Engineer: The target is an inositol monophosphatase family protein from Arcobacteraceae, possibly a single domain of it: MENITKAIIKSNLEIVEYIKNSLKEDDFTYTKQIGFGGDNSLKIDIFFEDIFIKNLKDFGNIFSEECGFIDNKKDITFIIDPLDGSNNFLSNIPYFGTSVAVKKSDEIIAGFVANMANKTLIYRSLDDEIKYFCLENKKEFQRIEHNSSKVAVFERGYKYPNICKNIDDKNVKFRVLGATALSLANARDFLFVIFKGDLREFDVEAGLFISRDLYIKKEEDIIFVTKYKEQFSIFKEIIKDF

The starting design is a 72-residue minibinder: KKYTEDNIMDLLDDEFENASPEVKKKYNTPDYRKVTQYYYYEKSGYRYYLEYFVNRKTGEVLPVRQKKLGKR

The two are predicted to dock like this:
């Protein structure tokens, strides 16, 4: 596990360095091909994917949004979103990054989510506490925990006006931030996080693993995450979509 | 015993036994929705991972998997 962690950190360090020093005009353009996940791929998405493939192929199989499944005949599979929040990246919204879940024997055993705008990697392994790593200075750090934030996140919220009304009826300020893995991984910073839509592994598994010490409800097309028991106890009222 | 989504954590912490693959296959049908849950149960002091099916018409819950995770 330690060598896998180092390889994932190395990949994120290479990506953050590329964003800082090497971005080209062509990195902001689409390919002519539709990726495994069903969307037209940005060229930079494929480039970041190649960084992960290069560094991880000796440790495990690859399951990635862009290339699908690569069988390297290993007992570990890396589930990768090489650019979570690609529309935010294109729009200069500082909320985009990477997501890697580590799967063994049909179970997630680690999660790694990086915000490339603020250069923070959040990660966790089985039975471990959450760790924070600064990609700029290459050091672990601690965060101050508090309960003063009352802001929620509702990813894809603009598609579900009834749920938006439920949240507003409770006088909760909320955001659609546009990067699902980042929002799930950082759920302890918010009142709650909702994602509604197609629950793809490369969107959700790393963030959910990182947040596994919180209250989580995951169903067919919806995830609700909160650190607050009182929010969890009323989750049905919040997510009712008629 | 009859479970609902409202009482499932109160009833499972002492008596739960993981469902067999055959039982899971029997209820993996369109009549049921699958739910995954992480929950801190204050009575035991442990965190739990739970999987269960919910009948779409009746709301009846079939719990299929529980793992006791670490303490808070």
């Amino acid at each position: 596990m330690e060598n896998i962690t180092k390889a994932i950190i190395k990949s994120n360090l290479e990506i953050v360095e590329y964003i800082k020093n090497s971005l080209k005009e062509d990195d902001f353009t689409y390919t002519k091909q539709i990726g495994f996940g069903g969307d037209n791929s940005l060229k930079i998405d494929i480039f970041f994917e190649d960084i992960f493939i290069k560094n991880l192929k000796d440790f495990g199989n690859i399951f990635s949004e862009e290339c699908g499944f690569i069988d390297n005949k290993k007992d570990i599979t890396f589930i990768i979103d090489p650019l979570d929040g690609s529309n935010n990246f294109l729009s200069n919204i500082p909320y985009f990054g990477t997501s890697v879940a580590v799967k063994k024997s049909d179970e997630i055993i680690a999660g790694f989510v990086a915000n490339m705008a603020n250069k923070t990697l959040i990660y966790r392994s089985l039975d471990d506490e959450i760790k924070y790593f600064c990609l700029e200075n290459k050091k672990e750090f601690q965060r101050i925990e508090h309960n003063s934030s009352k802001v929620a996140v509702f990813e894809r919220g603009y598609k579900y006006p009834n749920i938006c009304k439920n949240i507003d009826d409770k006088n909760v300020k909320f955001r659609v931030l546009g990067a699902t893995a980042l929002s799930l991984a950082n759920a302890r910073d918010f009142l709650f996080v909702i994602f509604k839509g197609d629950l793809r592994e490369f969107d959700v598994e790393a963030g959910l693993f990182i947040s596994r010490d919180l209250y989580i409800k995951k169903e067919e097309d919806i995830i609700f995450v909160t650190k607050y028991k009182e929010q969890f106890s009323i989750f049905k009222e919040i997510i009712k979509d008629f | 015993k009859k479970y609902t989504e409202d009482n499932i954590m109160d009833l499972l912490d002492d008596e739960f036994e993981n469902a067999s693959p055959e039982v899971k296959k029997k209820y993996n049908t369109p009549d049921y929705r699958k739910v995954t849950q992480y929950y801190y149960y204050e009575k035991s002091g442990y965190r739990y991972y739970l999987e269960y099916f919910v009948n779409r018409k009746t709301g009846e819950v079939l719990p299929v998997r529980q793992k006791k995770l670490g303490k808070r």

How does it sit on the target?

Analyst: Every structure and binding outcome here is computed, with no experimental measurement behind it. The binder's first strand runs along a target strand, with backbone hydrogen bonds from Thr36 and Tyr38 to target Lys218 and Ile216. Binder Gln37 and Tyr39 rest against Phe232 on a target helix. Salt bridges surround this core, reaching target Glu107, Glu219, Glu220, Lys229 and Lys236. This design is the first incumbent, the best so far, on which each variant is built.

Engineer: Does changing binder Lys34 to Arg make a better or a worse binder?

Analyst: Neither; predicted binding stays comparable. Both side chains, on the first strand, only graze target Lys218, Glu219 and Glu220, and the positive charge is conserved. Binder Asp6 loses its salt bridge to target Lys236 at no evident cost. Lys34 stays.

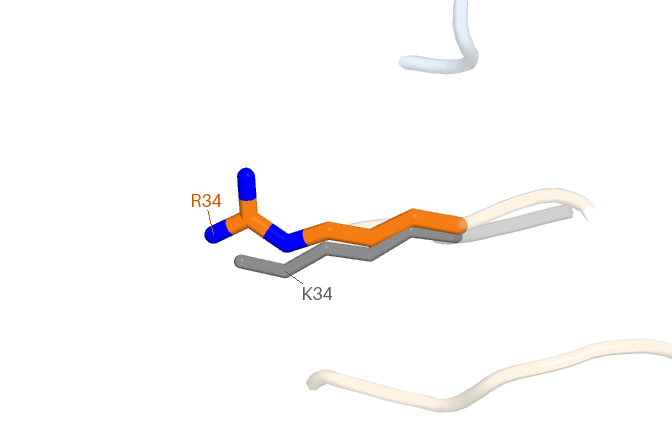
Lys34 to Arg, with the old side chain gray and the new one orange; target residues, blue in close-ups, are too distant to appear here. The close-ups each come from a single predicted structure, whose polar contacts are dashed; a bond that most other predictions lack is treated as absent in the text.

Engineer: Tell me whether the Glu42 to Asp variant gains or loses affinity.

Analyst: It loses a great deal of predicted affinity. Glu42, in a binder loop, forms a salt bridge with target Lys229. Aspartate keeps the charge but is one carbon shorter, so it may not reach. That is an inference, since the variant has no reliable docked structure. Glu42 stays.

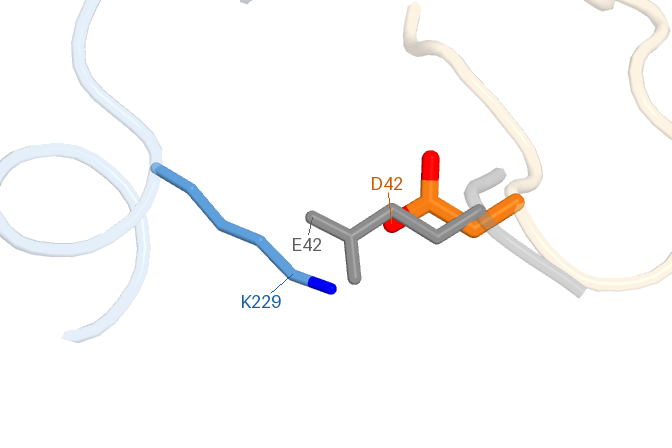
Glu42 to Asp, beside target Lys229.

Engineer: Tag the variant combining Tyr52 to Arg and Leu69 to Arg: better, worse or tie.

Analyst: Worse, by a wide predicted margin. Tyr52 on the second strand hydrogen-bonds to target Lys217, while Leu69 on the third brushes target Arg212. The variant cannot be placed with confidence. Each arginine would bring positive charge toward a positive target residue, but the two effects cannot be separated. Neither change is kept.

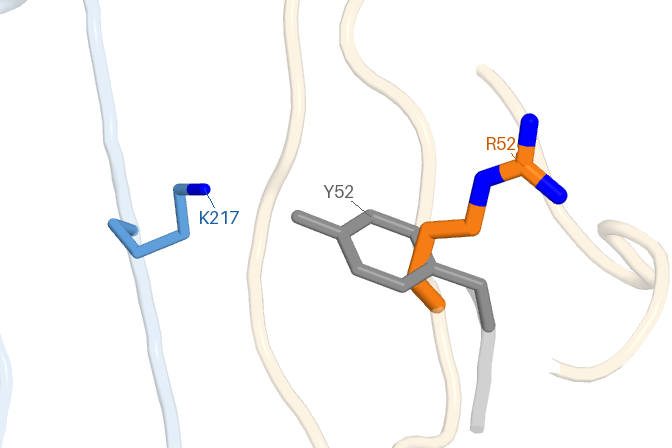
Tyr52 to Arg near target Lys217, with the variant overlaid on the earlier design's pose.

Engineer: Is binding lost or retained with Lys67 to Glu?

Analyst: Predicted binding declines sharply. Lys67 on the third strand pairs with target Glu107, and reversing its charge probably turns attraction into repulsion. No dependable pose emerges to confirm that, and the incumbent stands.

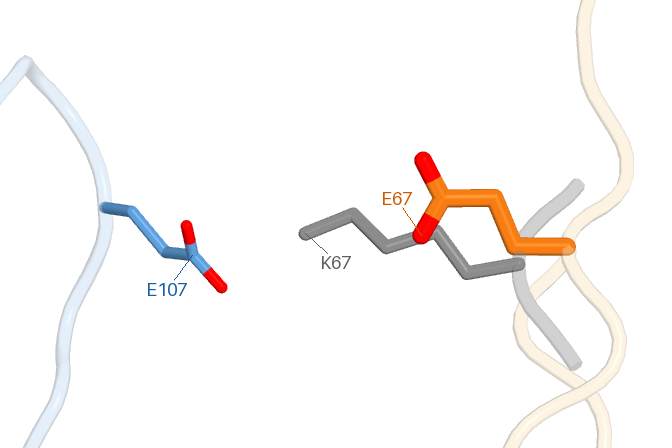
Lys67 to Glu, beside target Glu107.

Engineer: After Tyr38 to Glu, is the binder worse or better than the incumbent?

Analyst: It is predicted to bind far worse. Besides pairing its backbone with target Ile216, Tyr38 lays its side chain against that residue and target Arg212. Glutamate could in principle attract the arginine, but it lacks the ring's broad packing surface, which may matter more. The variant's placement is uncertain, and Tyr38 stays.

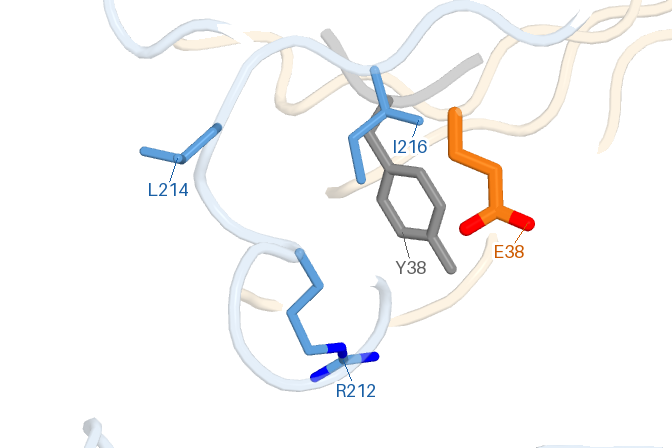
Tyr38 to Glu, among target Arg212, Leu214 and Ile216.

Engineer: Do Gln37 to Asp and Glu42 to Gly together make a better or a worse binder?

Analyst: A much worse binder, as modelled. Gln37 hydrogen-bonds to target Lys217 and lies against it and Phe232. Aspartate offers less reach there, while glycine removes the side chain that pairs with target Lys229. With two changes and no trustworthy pose, this variant cannot assign the blame. Both are dropped.

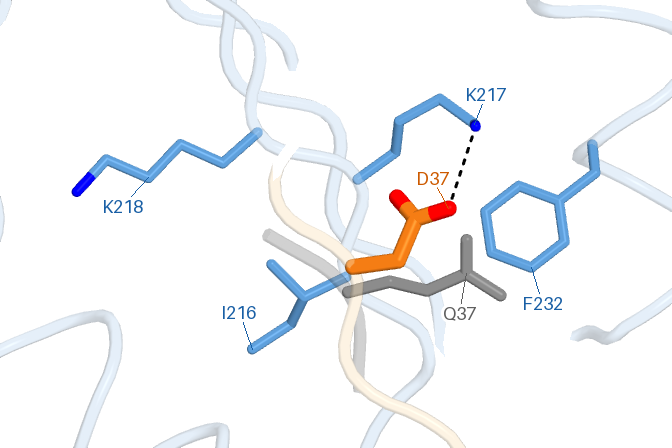
Gln37 to Asp, with target Ile216, Lys217, Lys218 and Phe232.

Engineer: Does the Arg47 to Asn variant gain or lose affinity?

Analyst: It gains a great deal of predicted affinity and becomes the incumbent. This second-strand position touches target Asp213 before and after. Elsewhere, binder Arg72 gains a hydrogen bond to the Asp213 backbone, and binder Asp6 loses its bridge to target Lys236. The smaller side chain may let the binder's tail settle against that loop, though the contacts hardly explain so large a gain.

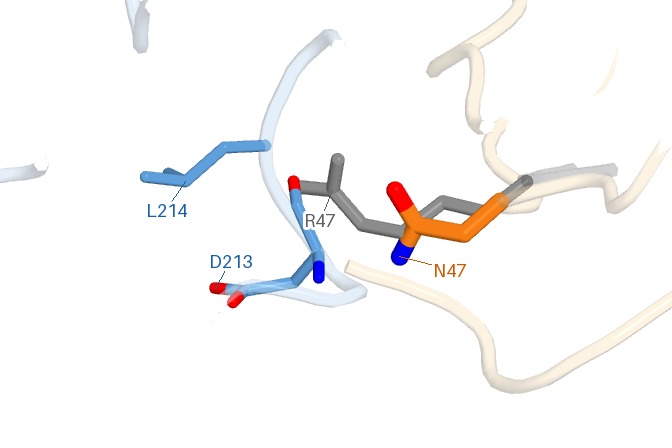
Arg47 to Asn, beside target Asp213 and Leu214.

Engineer: Tag Gln37 to Glu as better, worse or tie.

Analyst: Better, in the prediction. Glutamate keeps glutamine's packing against target Lys217 and Phe232 and adds a salt bridge to the lysine. Nearly the same shape with a complementary charge is the likely advantage. Glu37 joins Asn47 in the incumbent.

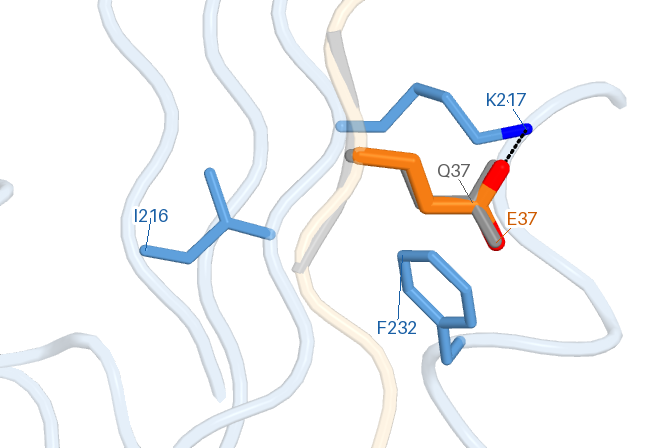
Gln37 to Glu, with target Ile216, Lys217 and Phe232.

Engineer: Is binding lost or retained with Arg65 to His?

Analyst: Predicted binding is preserved. Arg65 on the third strand forms a salt bridge with target Glu107, whereas histidine makes no lasting contact. That bridge appears dispensable, perhaps because binder Lys67 serves the same glutamate. With no gain, Arg65 stays.

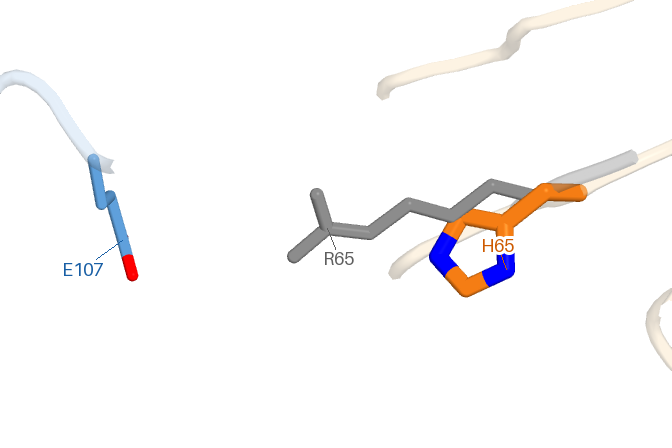
Arg65 to His, near target Glu107.

Engineer: After Glu37 to Asp, is the binder worse or better than the incumbent?

Analyst: It is expected to bind about the same. Aspartate keeps the salt bridge and packing with target Lys217 but no longer touches Phe232, and binder Val35 slips off Lys217. The charge pair seems to matter more than length here. This also points toward Glu42 to Gly as the trouble in the earlier double change, although the background differs. Glu37 stays.

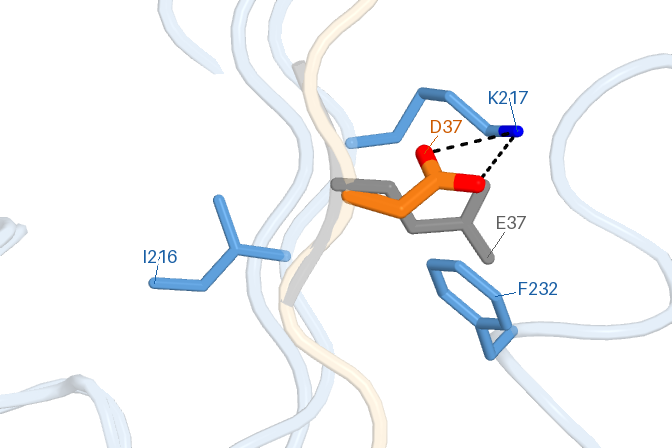
Glu37 to Asp, with target Ile216, Lys217 and Phe232.

Engineer: Does Tyr52 to Glu make a better or a worse binder?

Analyst: A far worse binder, by prediction. The hydrogen bond to target Lys217 disappears, and glutamate finds no stable partner despite its complementary charge. Binder Val35 also leaves Lys217, while binder Glu5 trades target Lys236 for Lys229 and moves away from Glu219. Tyrosine's long, rigid side chain may place its hydroxyl where glutamate cannot reach. Tyr52 stays.

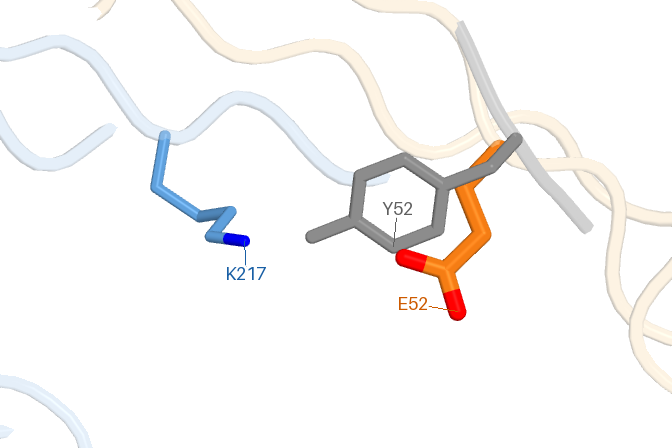
Tyr52 to Glu, near target Lys217.

Engineer: Tell me whether Tyr39 to Phe gains or loses affinity.

Analyst: It loses predicted affinity. Tyr39 lies against target Tyr215 and Phe232, but phenylalanine keeps only Tyr215, and binder Asn47 loses touch with target Asp213. The hydroxyl may help seat the ring, although it has no evident hydrogen bond to the target. The change is dropped.

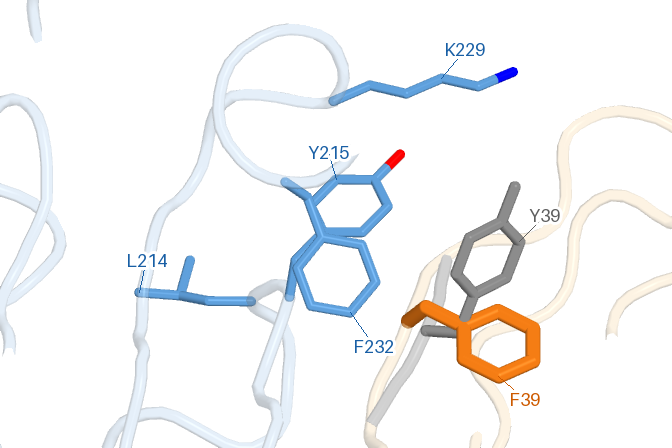
Tyr39 to Phe, among target Leu214, Tyr215, Lys229 and Phe232.

Engineer: Tag Tyr39 to Ile: better, worse or tie.

Analyst: Worse, as computed. Isoleucine still touches target Tyr215 and Phe232, but neighbouring binder Tyr40 loses a backbone hydrogen bond to Tyr215. The branched side chain may shift the strand's fit, so merely touching both rings seems insufficient. Tyr39 stays.

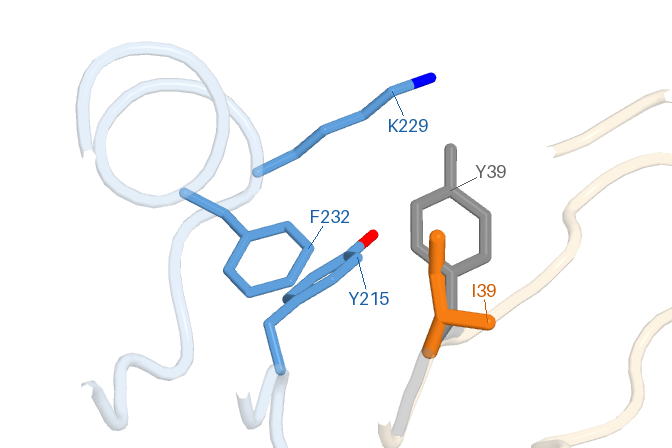
Tyr39 to Ile, with target Tyr215, Lys229 and Phe232.

Engineer: Is binding lost or retained with Thr36 to Gln?

Analyst: It is preserved in the prediction. Both residues lie against target Lys218 and pair with its backbone. Glutamine adds a further hydrogen bond to that lysine without a clear benefit, perhaps because fixing a flexible side chain and displacing water offset the gain. Thr36 stays.

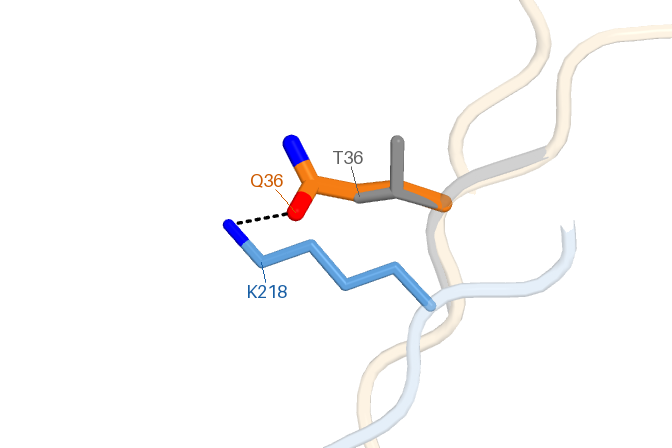
Thr36 to Gln, beside target Lys218.

Engineer: After Met9 to Glu and Glu15 to Asp, is the binder worse or better than the incumbent?

Analyst: It is predicted to bind better, and both changes are carried forward. Met9 in the first helix has no persistent target contact, whereas Glu9 forms a salt bridge with target Lys229. Binder Glu5 also gains a bridge to target Lys217 and packing against Lys236. Loop position 15 holds no steady contact either way. Glu9 is the more plausible contributor, but no variant isolates it.

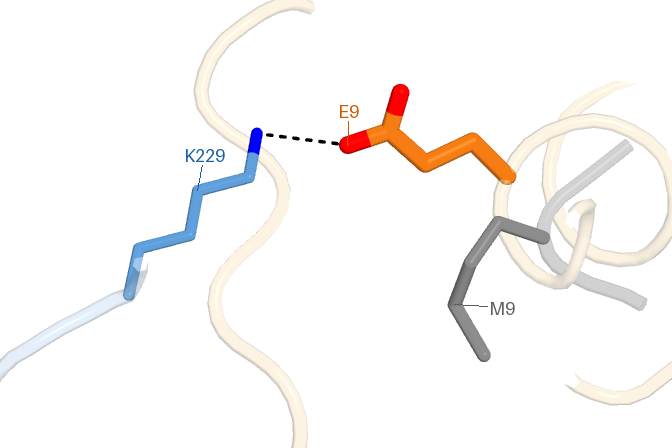
Met9 to Glu, beside target Lys229.

Engineer: Does Glu37 to Tyr make a better or a worse binder?

Analyst: A worse binder, as modelled. Tyrosine still rests against target Lys217 and Phe232 but gives up the salt bridge. Binder Tyr52 also loses its hydrogen bond to Lys217, binder Arg33 now sits near that like-charged lysine, and binder Val35 leaves target Glu219. The bulky, neutral ring probably disrupts the arrangement around Lys217. Glu37 stays.

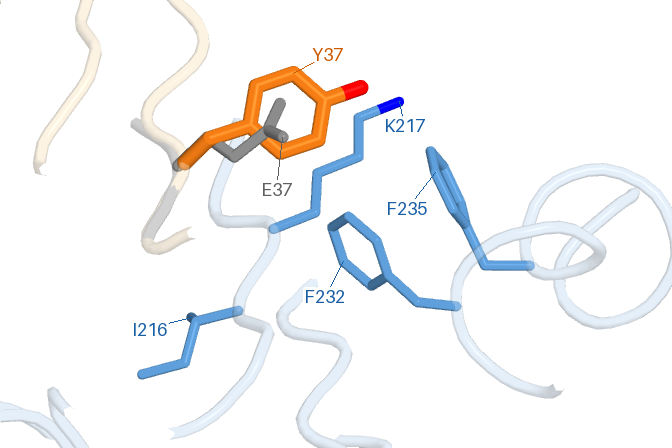
Glu37 to Tyr, among target Ile216, Lys217, Phe232 and Phe235.

Engineer: Which design ranks best overall?

Analyst: The one carrying Met9 to Glu, Glu15 to Asp, Gln37 to Glu and Arg47 to Asn. It is predicted to bind far better than the start, with a confidently modelled interface. Its sequence is: KKYTEDNIEDLLDDDFENASPEVKKKYNTPDYRKVTEYYYYEKSGYNYYLEYFVNRKTGEVLPVRQKKLGKR

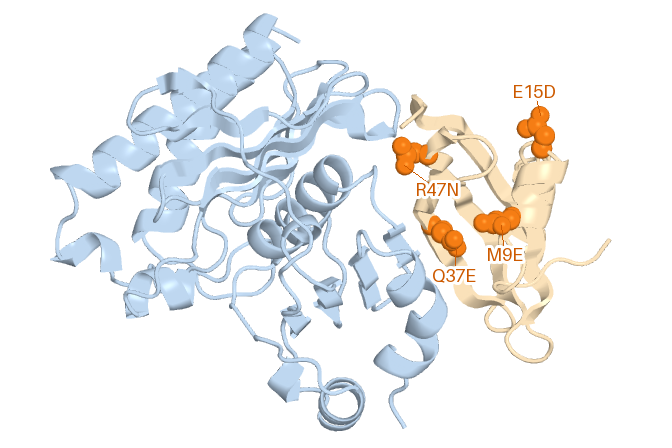
The final complex, with the target pale blue, the binder pale orange and the side chains that differ from the start as orange spheres.

Engineer: What does this target want from a binder?

Analyst: The predictions favor a strand paired with target Ile216 and Lys218, carrying Tyr38 against target Arg212 and Ile216, and Tyr39 against target Tyr215 and Phe232. Target Lys217 is best served by an acid at binder position 37 together with Tyr52, and target Asp213 by asparagine rather than arginine at 47.

Around that core, they favor Lys67 facing target Glu107 and a glutamate reaching target Lys229, supplied by Glu42 at the start and Glu9 in the final design. Binder positions 34, 36 and 65 tolerate the changes tried. The predictions argue against replacing the tyrosines at 38, 39 or 52, reversing the charge at 67, putting tyrosine at 37, or shortening Glu42 while it is the partner of Lys229.